Engineer: The target is a SnoaL-like domain-containing protein from Nocardia, possibly just one domain of it. Its sequence is: MTEISVRSPRALVEGLFQQLPARDADAFVALLAPDAVFEIPFTIPGLPDRLEGREAIREHLAQRWSGLSGIEVHAVRPEVYETTDPELLLVENEVDMTVPGAGRARVRTSVNVVRVRDGEVVLFRDYMDTARLTRLTQ

The starting design is a 68-residue minibinder: HLSESQQRLILYFMNHGIFMKKVLAAQGIASEDVNLGDFIKILRKMSEEELEKLIKKFEKELKKKNAQ

Where does it sit?

Analyst: Against the target's helical stretches around Gln63 and Thr134, and the loops carrying Ile44 to Leu47 and Ser69 to Ile71. Every structure and outcome here is computed, and none is measured.

Engineer: Each mutant is compared with the baseline, the best design so far. Is L11K with N15Q expected to keep, gain or lose binding?

Analyst: It is predicted to lose a great deal. In the binder's first helix, Leu11 rests on target Thr130, and Asn15 on target Ile44 and Leu47. The mutant cannot be placed reliably. Lysine may bring charge where a nonpolar surface fits better, but either replacement could be responsible.

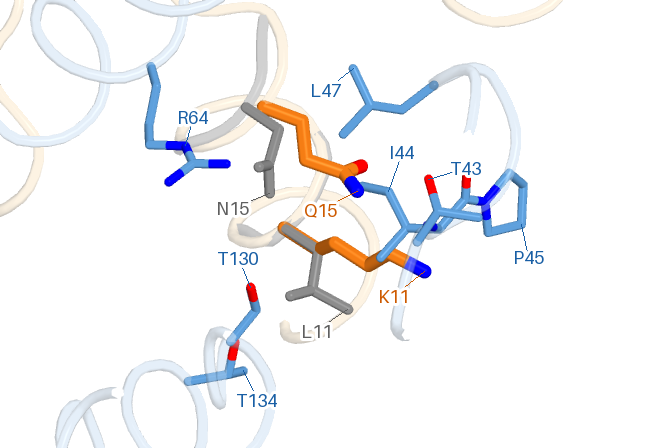
L11K and N15Q are overlaid on the earlier pose near target Ile44, Leu47 and Thr130, with old side chains gray, new ones orange and target residues blue. Only one of the repeated predictions is pictured each time, with dashes for its possible hydrogen bonds; the discussion ignores those that don't recur across predictions.

Engineer: Claim: M14N with K21T makes a better binder. Agree or disagree?

Analyst: Disagree; predicted binding is far worse. Binder Met14, in the first helix, lies against target Leu68 and Leu133, while binder Lys21, in the second, hydrogen-bonds to target Ser66. No dependable pose emerges. Both new side chains are shorter and may fall short of those partners.

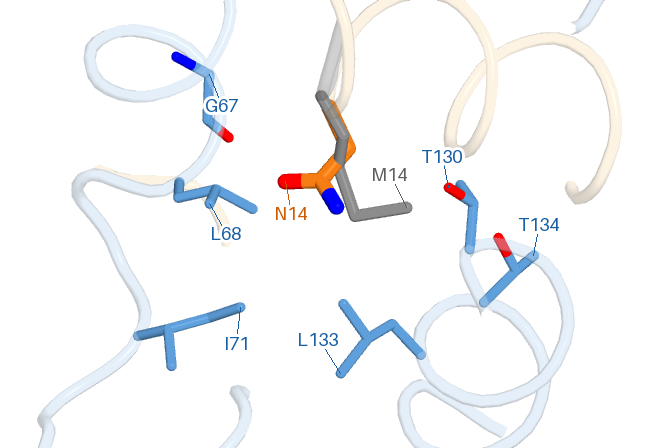
M14N is overlaid on the earlier pose near target Leu68 and Leu133.

Engineer: Could F13E with M14Y weaken the interaction?

Analyst: Yes, it likely weakens it severely. Binder Phe13 covers target Gly67, next to the leucines that binder Met14 touches. The mutant's placement is uncertain. Glutamate replaces a flat nonpolar face with charge, and tyrosine is bulkier than methionine, so either might fit poorly.

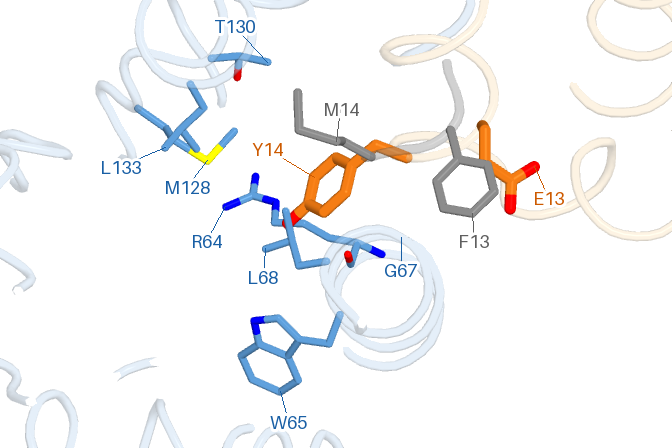
F13E and M14Y are overlaid on the earlier pose near target Gly67, Leu68 and Leu133.

Engineer: Would you expect F19W, K21R and N66S to help the binder engage?

Analyst: No, they should hinder it greatly. In the binder's second helix, Trp19 keeps the backbone hydrogen bond to target Gln63 and also leans on it, while Arg21 retains target Ser66 and adds a bond to Ser69. In the fourth helix, position 66 loses a faint contact with target Gly46, though binder His16 now bonds to that glycine's backbone. These contacts don't explain the drop.

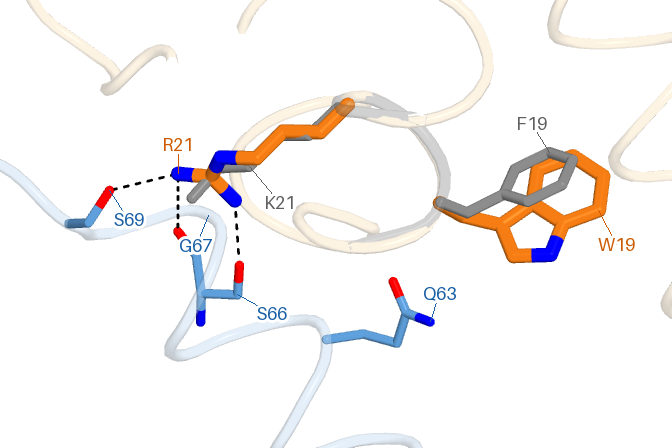
F19W and K21R are shown with target Gln63, Ser66 and Ser69.

Engineer: Do N15A, I18V and K21R compromise recognition?

Analyst: Yes, predicted recognition suffers badly. Binder Ile18, in the second helix, nestles against target Ala62, Gln63 and Ser66. The mutant has no trustworthy pose. Trimming it and binder Asn15 may leave gaps, but K21R also appears in the previous mutant, so the cause stays open.

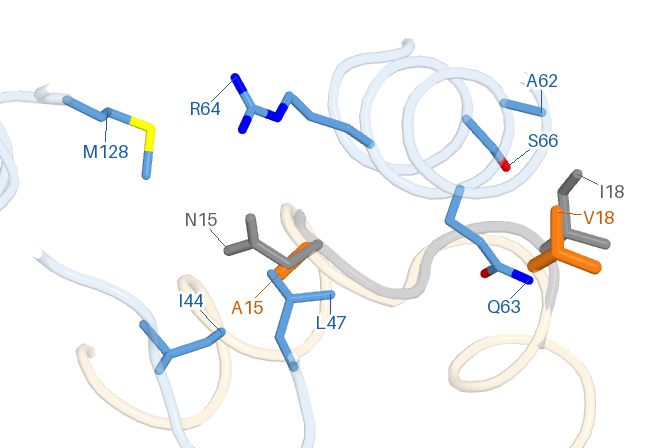
N15A and I18V are shown with target Ile44, Leu47, Ala62, Gln63 and Ser66.

Engineer: Should I10P with M14L keep, gain or lose binding?

Analyst: A large loss is predicted. Binder Ile10 sits on target Thr134, a helical turn from binder Met14, and the mutant finds no convincing position. Proline lacks the backbone hydrogen a helix needs and may distort this one, obscuring whether leucine suits position 14.

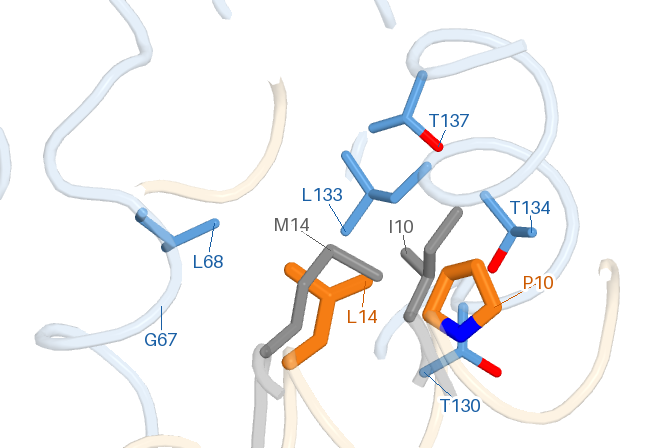
I10P and M14L are shown with target Leu68, Leu133 and Thr134.

Engineer: Claim: L36F with R44Q beats the baseline. Do you agree?

Analyst: No, it is predicted to bind worse. Binder Leu36, in the third helix, touches target Ile71. Phenylalanine keeps that, reaches target Val99 and Thr137, and bonds backbone to backbone with target Ser69. Binder position 44 loses its marginal contact with target Thr137 and Gln138. The wider contact brings no net benefit, for reasons that are unclear.

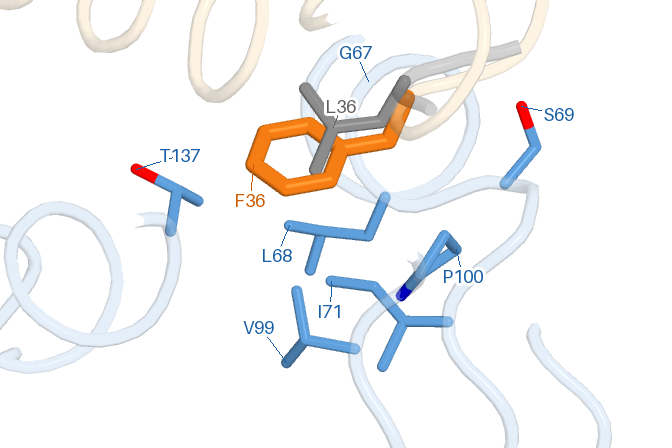
L36F is shown with target Ser69, Ile71, Val99 and Thr137.

Engineer: Could N15W, I18L and L36M weaken the interaction?

Analyst: Unlikely; it should stay similar, so the baseline stands. Binder Trp15 keeps target Ile44 and Leu47 and extends to target Ile40, His60, Arg64 and Met128. Binder Leu18 preserves isoleucine's contacts. Binder Met36 trades target Ile71 for a backbone bond to Ser69, and binder Met14 loses target Leu68. There seems to be room for a large ring at 15, with gains and losses perhaps cancelling.

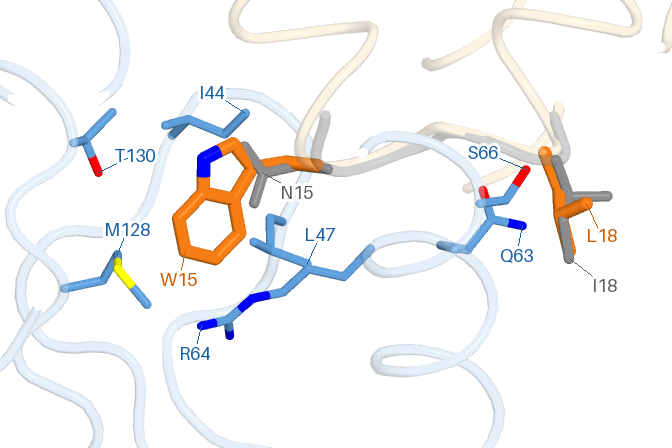
N15W and I18L are shown with target Ile44, Leu47, Gln63, Arg64 and Met128.

Engineer: Would H16F with F19L help engagement?

Analyst: Yes, it should help, and this becomes the baseline. Binder His16, in the loop between the first two helices, touches only target Leu47, whereas phenylalanine also covers Ile44 and Gly46. Binder Leu19 keeps the backbone bond to target Gln63. Binder Tyr12 now meets target Ile44, and binder Asn66 bonds to target Gly46's backbone. A nonpolar ring plausibly suits this hydrophobic loop, though F19L may share the credit.

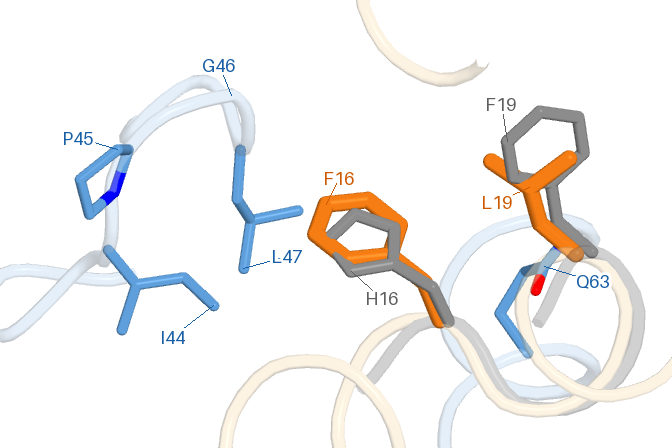
H16F and F19L are shown with target Ile44, Gly46, Leu47 and Gln63.

Engineer: Does F16Y with L62V compromise recognition?

Analyst: Yes, heavily, according to the prediction. Binder Tyr16 keeps target Leu47 but loses Ile44 and Gly46. In the binder's fourth helix, Leu62 rests on target Gly46, which valine only grazes. Binder Asn15 also loses target Ile44, while binder Lys65 gains target Glu59. The added hydroxyl and the shorter side chain may both loosen the hold on the target loop.

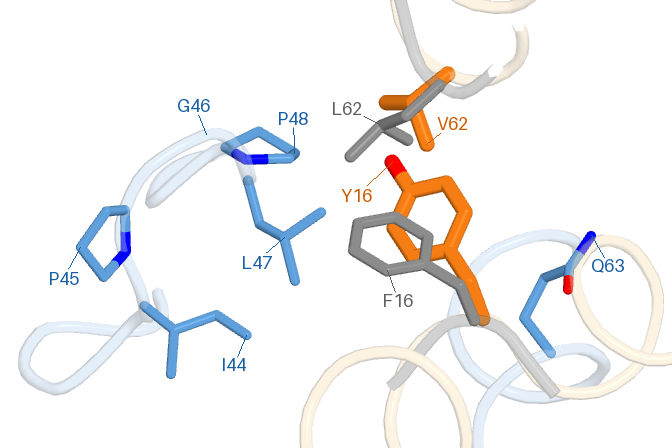
F16Y and L62V are shown with target Ile44, Gly46 and Leu47.

Engineer: Is N35D with K65Y likely to keep, gain or lose binding?

Analyst: Likely to gain, and both replacements are carried forward. Binder Asp35, in a loop, meets target Ser69 and Gly70 just as asparagine does. Binder Lys65, in the fourth helix, only brushes target Glu59 and Gln63, but tyrosine lies against Glu59 and hydrogen-bonds to it. That may be the benefit, although the replacements are not separated and binder Phe16 loses target Ile44.

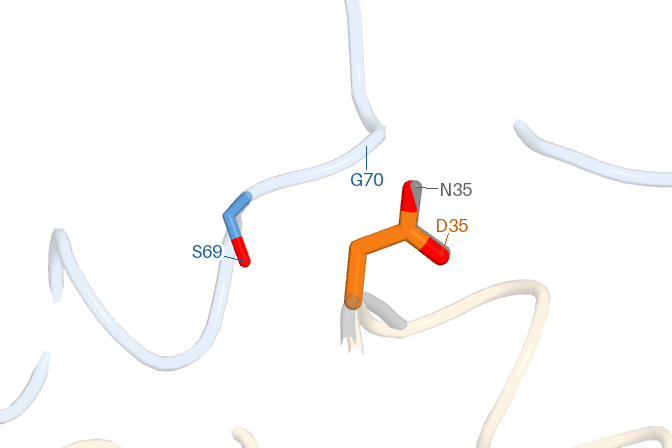
N35D is shown with target Ser69 and Gly70.

Engineer: Claim: F16A with I18M improves on the baseline. Agree or disagree?

Analyst: Disagree; it is expected to bind far worse. Binder Phe16 covers target Gly46 and Leu47, while alanine scarcely reaches Leu47 and Gln63. Binder Met18 keeps isoleucine's contacts, and binder Leu62 picks up target Leu47. Losing the ring is the likelier cause, though methionine isn't cleared.

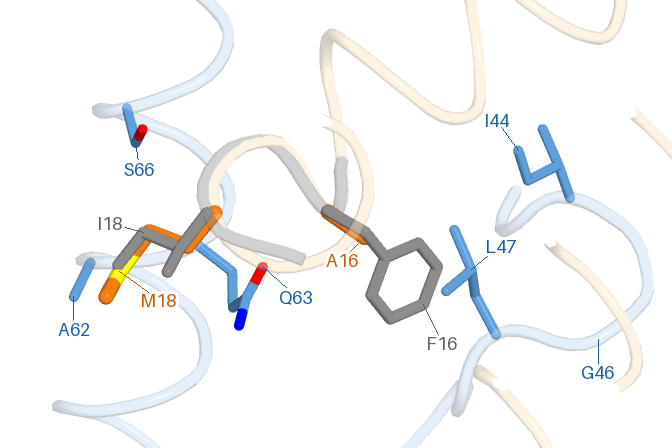
F16A and I18M are shown with target Gly46, Leu47, Ala62, Gln63 and Ser66.

Engineer: Could R8Y, M20F and E32L weaken the interaction?

Analyst: Unlikely; they should strengthen it, and this mutant is the new baseline. These binder positions, in the first helix, second helix and a loop respectively, make no lasting target contact before or after. Elsewhere, binder Ile10 settles on target Thr134, binder Met14 reaches target Thr130, and binder Tyr12 bonds to target Pro45's backbone. Binder Phe16 and Leu62 lose target Gly46. The effect seems indirect, perhaps through the binder's own fold.

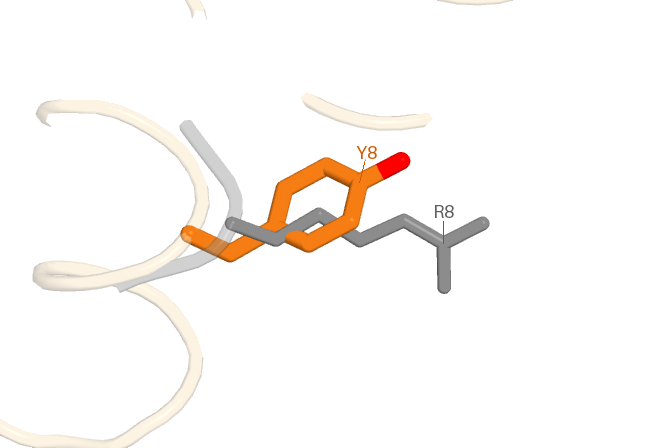
R8Y is shown, with no target residue close enough to draw.

Engineer: Would you expect G37K with Y65W to help?

Analyst: No, it should hinder engagement. In the binder's third helix, Lys37 makes firmer contact with target Pro100 than glycine does, and binder Leu62 regains target Gly46. Binder Trp65 still lies against target Glu59 but loses the hydrogen bond. That suggests tyrosine's hydroxyl matters, although replacing the glycine may also carry a cost.

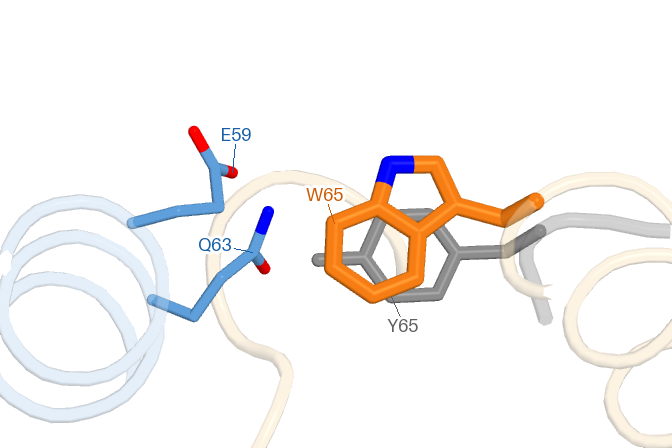
Y65W is shown with target Glu59 and Gln63.

Engineer: Do Y12F, N15R and I40V compromise recognition?

Analyst: Yes, predicted recognition falls sharply. Binder Tyr12 and Asn15 both touch target Ile44, Tyr12 bonds to target Pro45's backbone, and binder Ile40, in the third helix, meets target Thr137. The mutant's pose is unreliable. The missing hydroxyl, a positive charge near target Arg64 or the shorter valine could each contribute.

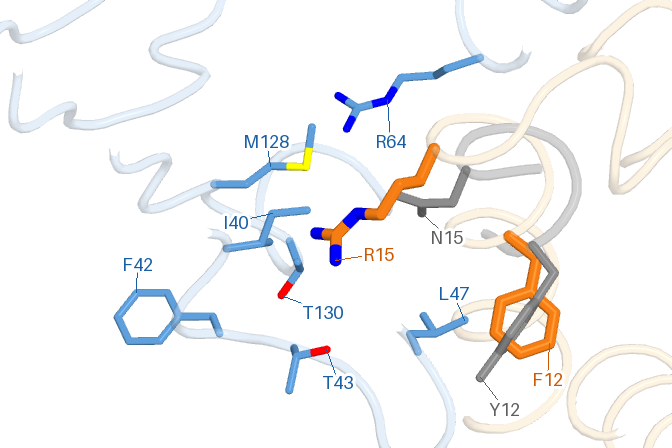
Y12F and N15R are shown near target Phe42, Thr43, Leu47 and Arg64.

Engineer: Is Q7H with M14Y expected to keep, gain or lose binding?

Analyst: It is expected to lose heavily. In the binder's first helix, Gln7 touches target Thr134, and Met14 fits among target Leu68, Thr130 and Leu133. Again no pose is dependable. Every mutant replacing Met14 fares badly, suggesting its slim, flexible side chain suits this spot, but each also carries another replacement.

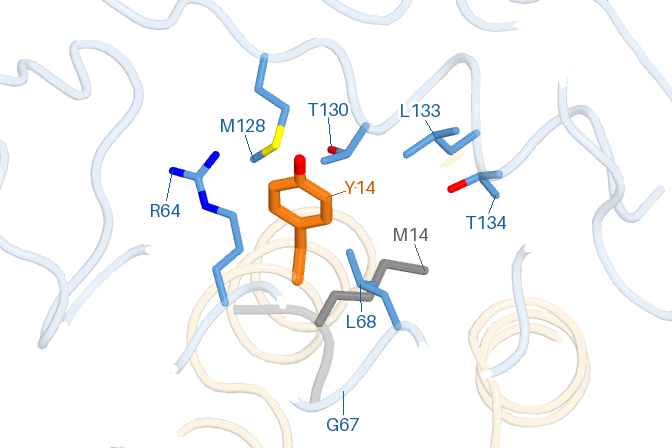
M14Y is shown with target Leu68, Thr130 and Leu133.

Engineer: Which design is best overall?

Analyst: The one carrying R8Y, H16F, F19L, M20F, E32L, N35D and K65Y. It is predicted to bind far better than the start, with a confidently modelled interface. Its sequence is: HLSESQQYLILYFMNFGILFKKVLAAQGIASLDVDLGDFIKILRKMSEEELEKLIKKFEKELKKYNAQ

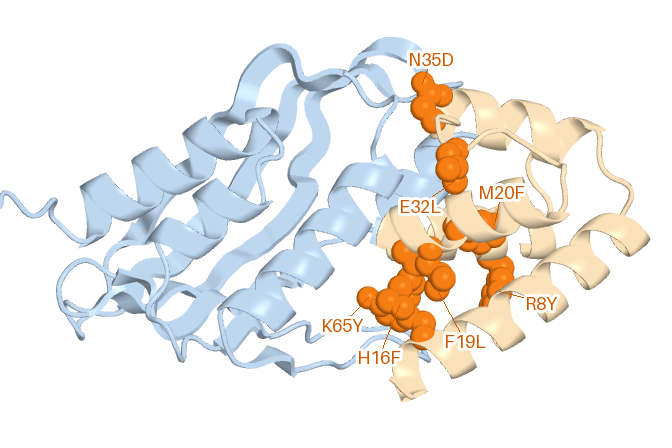
The final complex has the target in pale blue, the binder in pale orange and the side chains that differ from the start as orange spheres.

Engineer: What does this target want from a binder?

Analyst: The predictions favor a largely nonpolar face on the binder's first helix: Ile10 on target Thr134, Leu11 on Ile44 and Thr130, Phe13 over Gly67, and Met14 against Leu68 and Leu133. Along the target's Ile44 to Leu47 loop, they favor binder Tyr12 for its hydrogen bond and a nonpolar ring at 16.

The binder's backbone at 17 to 19 bonds to target Gln63, with a sizeable aliphatic side chain at 18 and Lys21 reaching target Ser66 and Ser69. Farther out, the predictions favor binder Leu36 on target Ile71, binder Ile40 on target Thr137, and a ring with a hydroxyl at binder position 65, facing target Glu59.

They discourage proline or new charge on the first helix's contact face, replacing Met14 or Lys21, and alanine or tyrosine at 16. All these lessons come from combined replacements, so each is tentative. Extra contacts alone do not ensure better predicted binding, and positions that don't touch the target can matter too.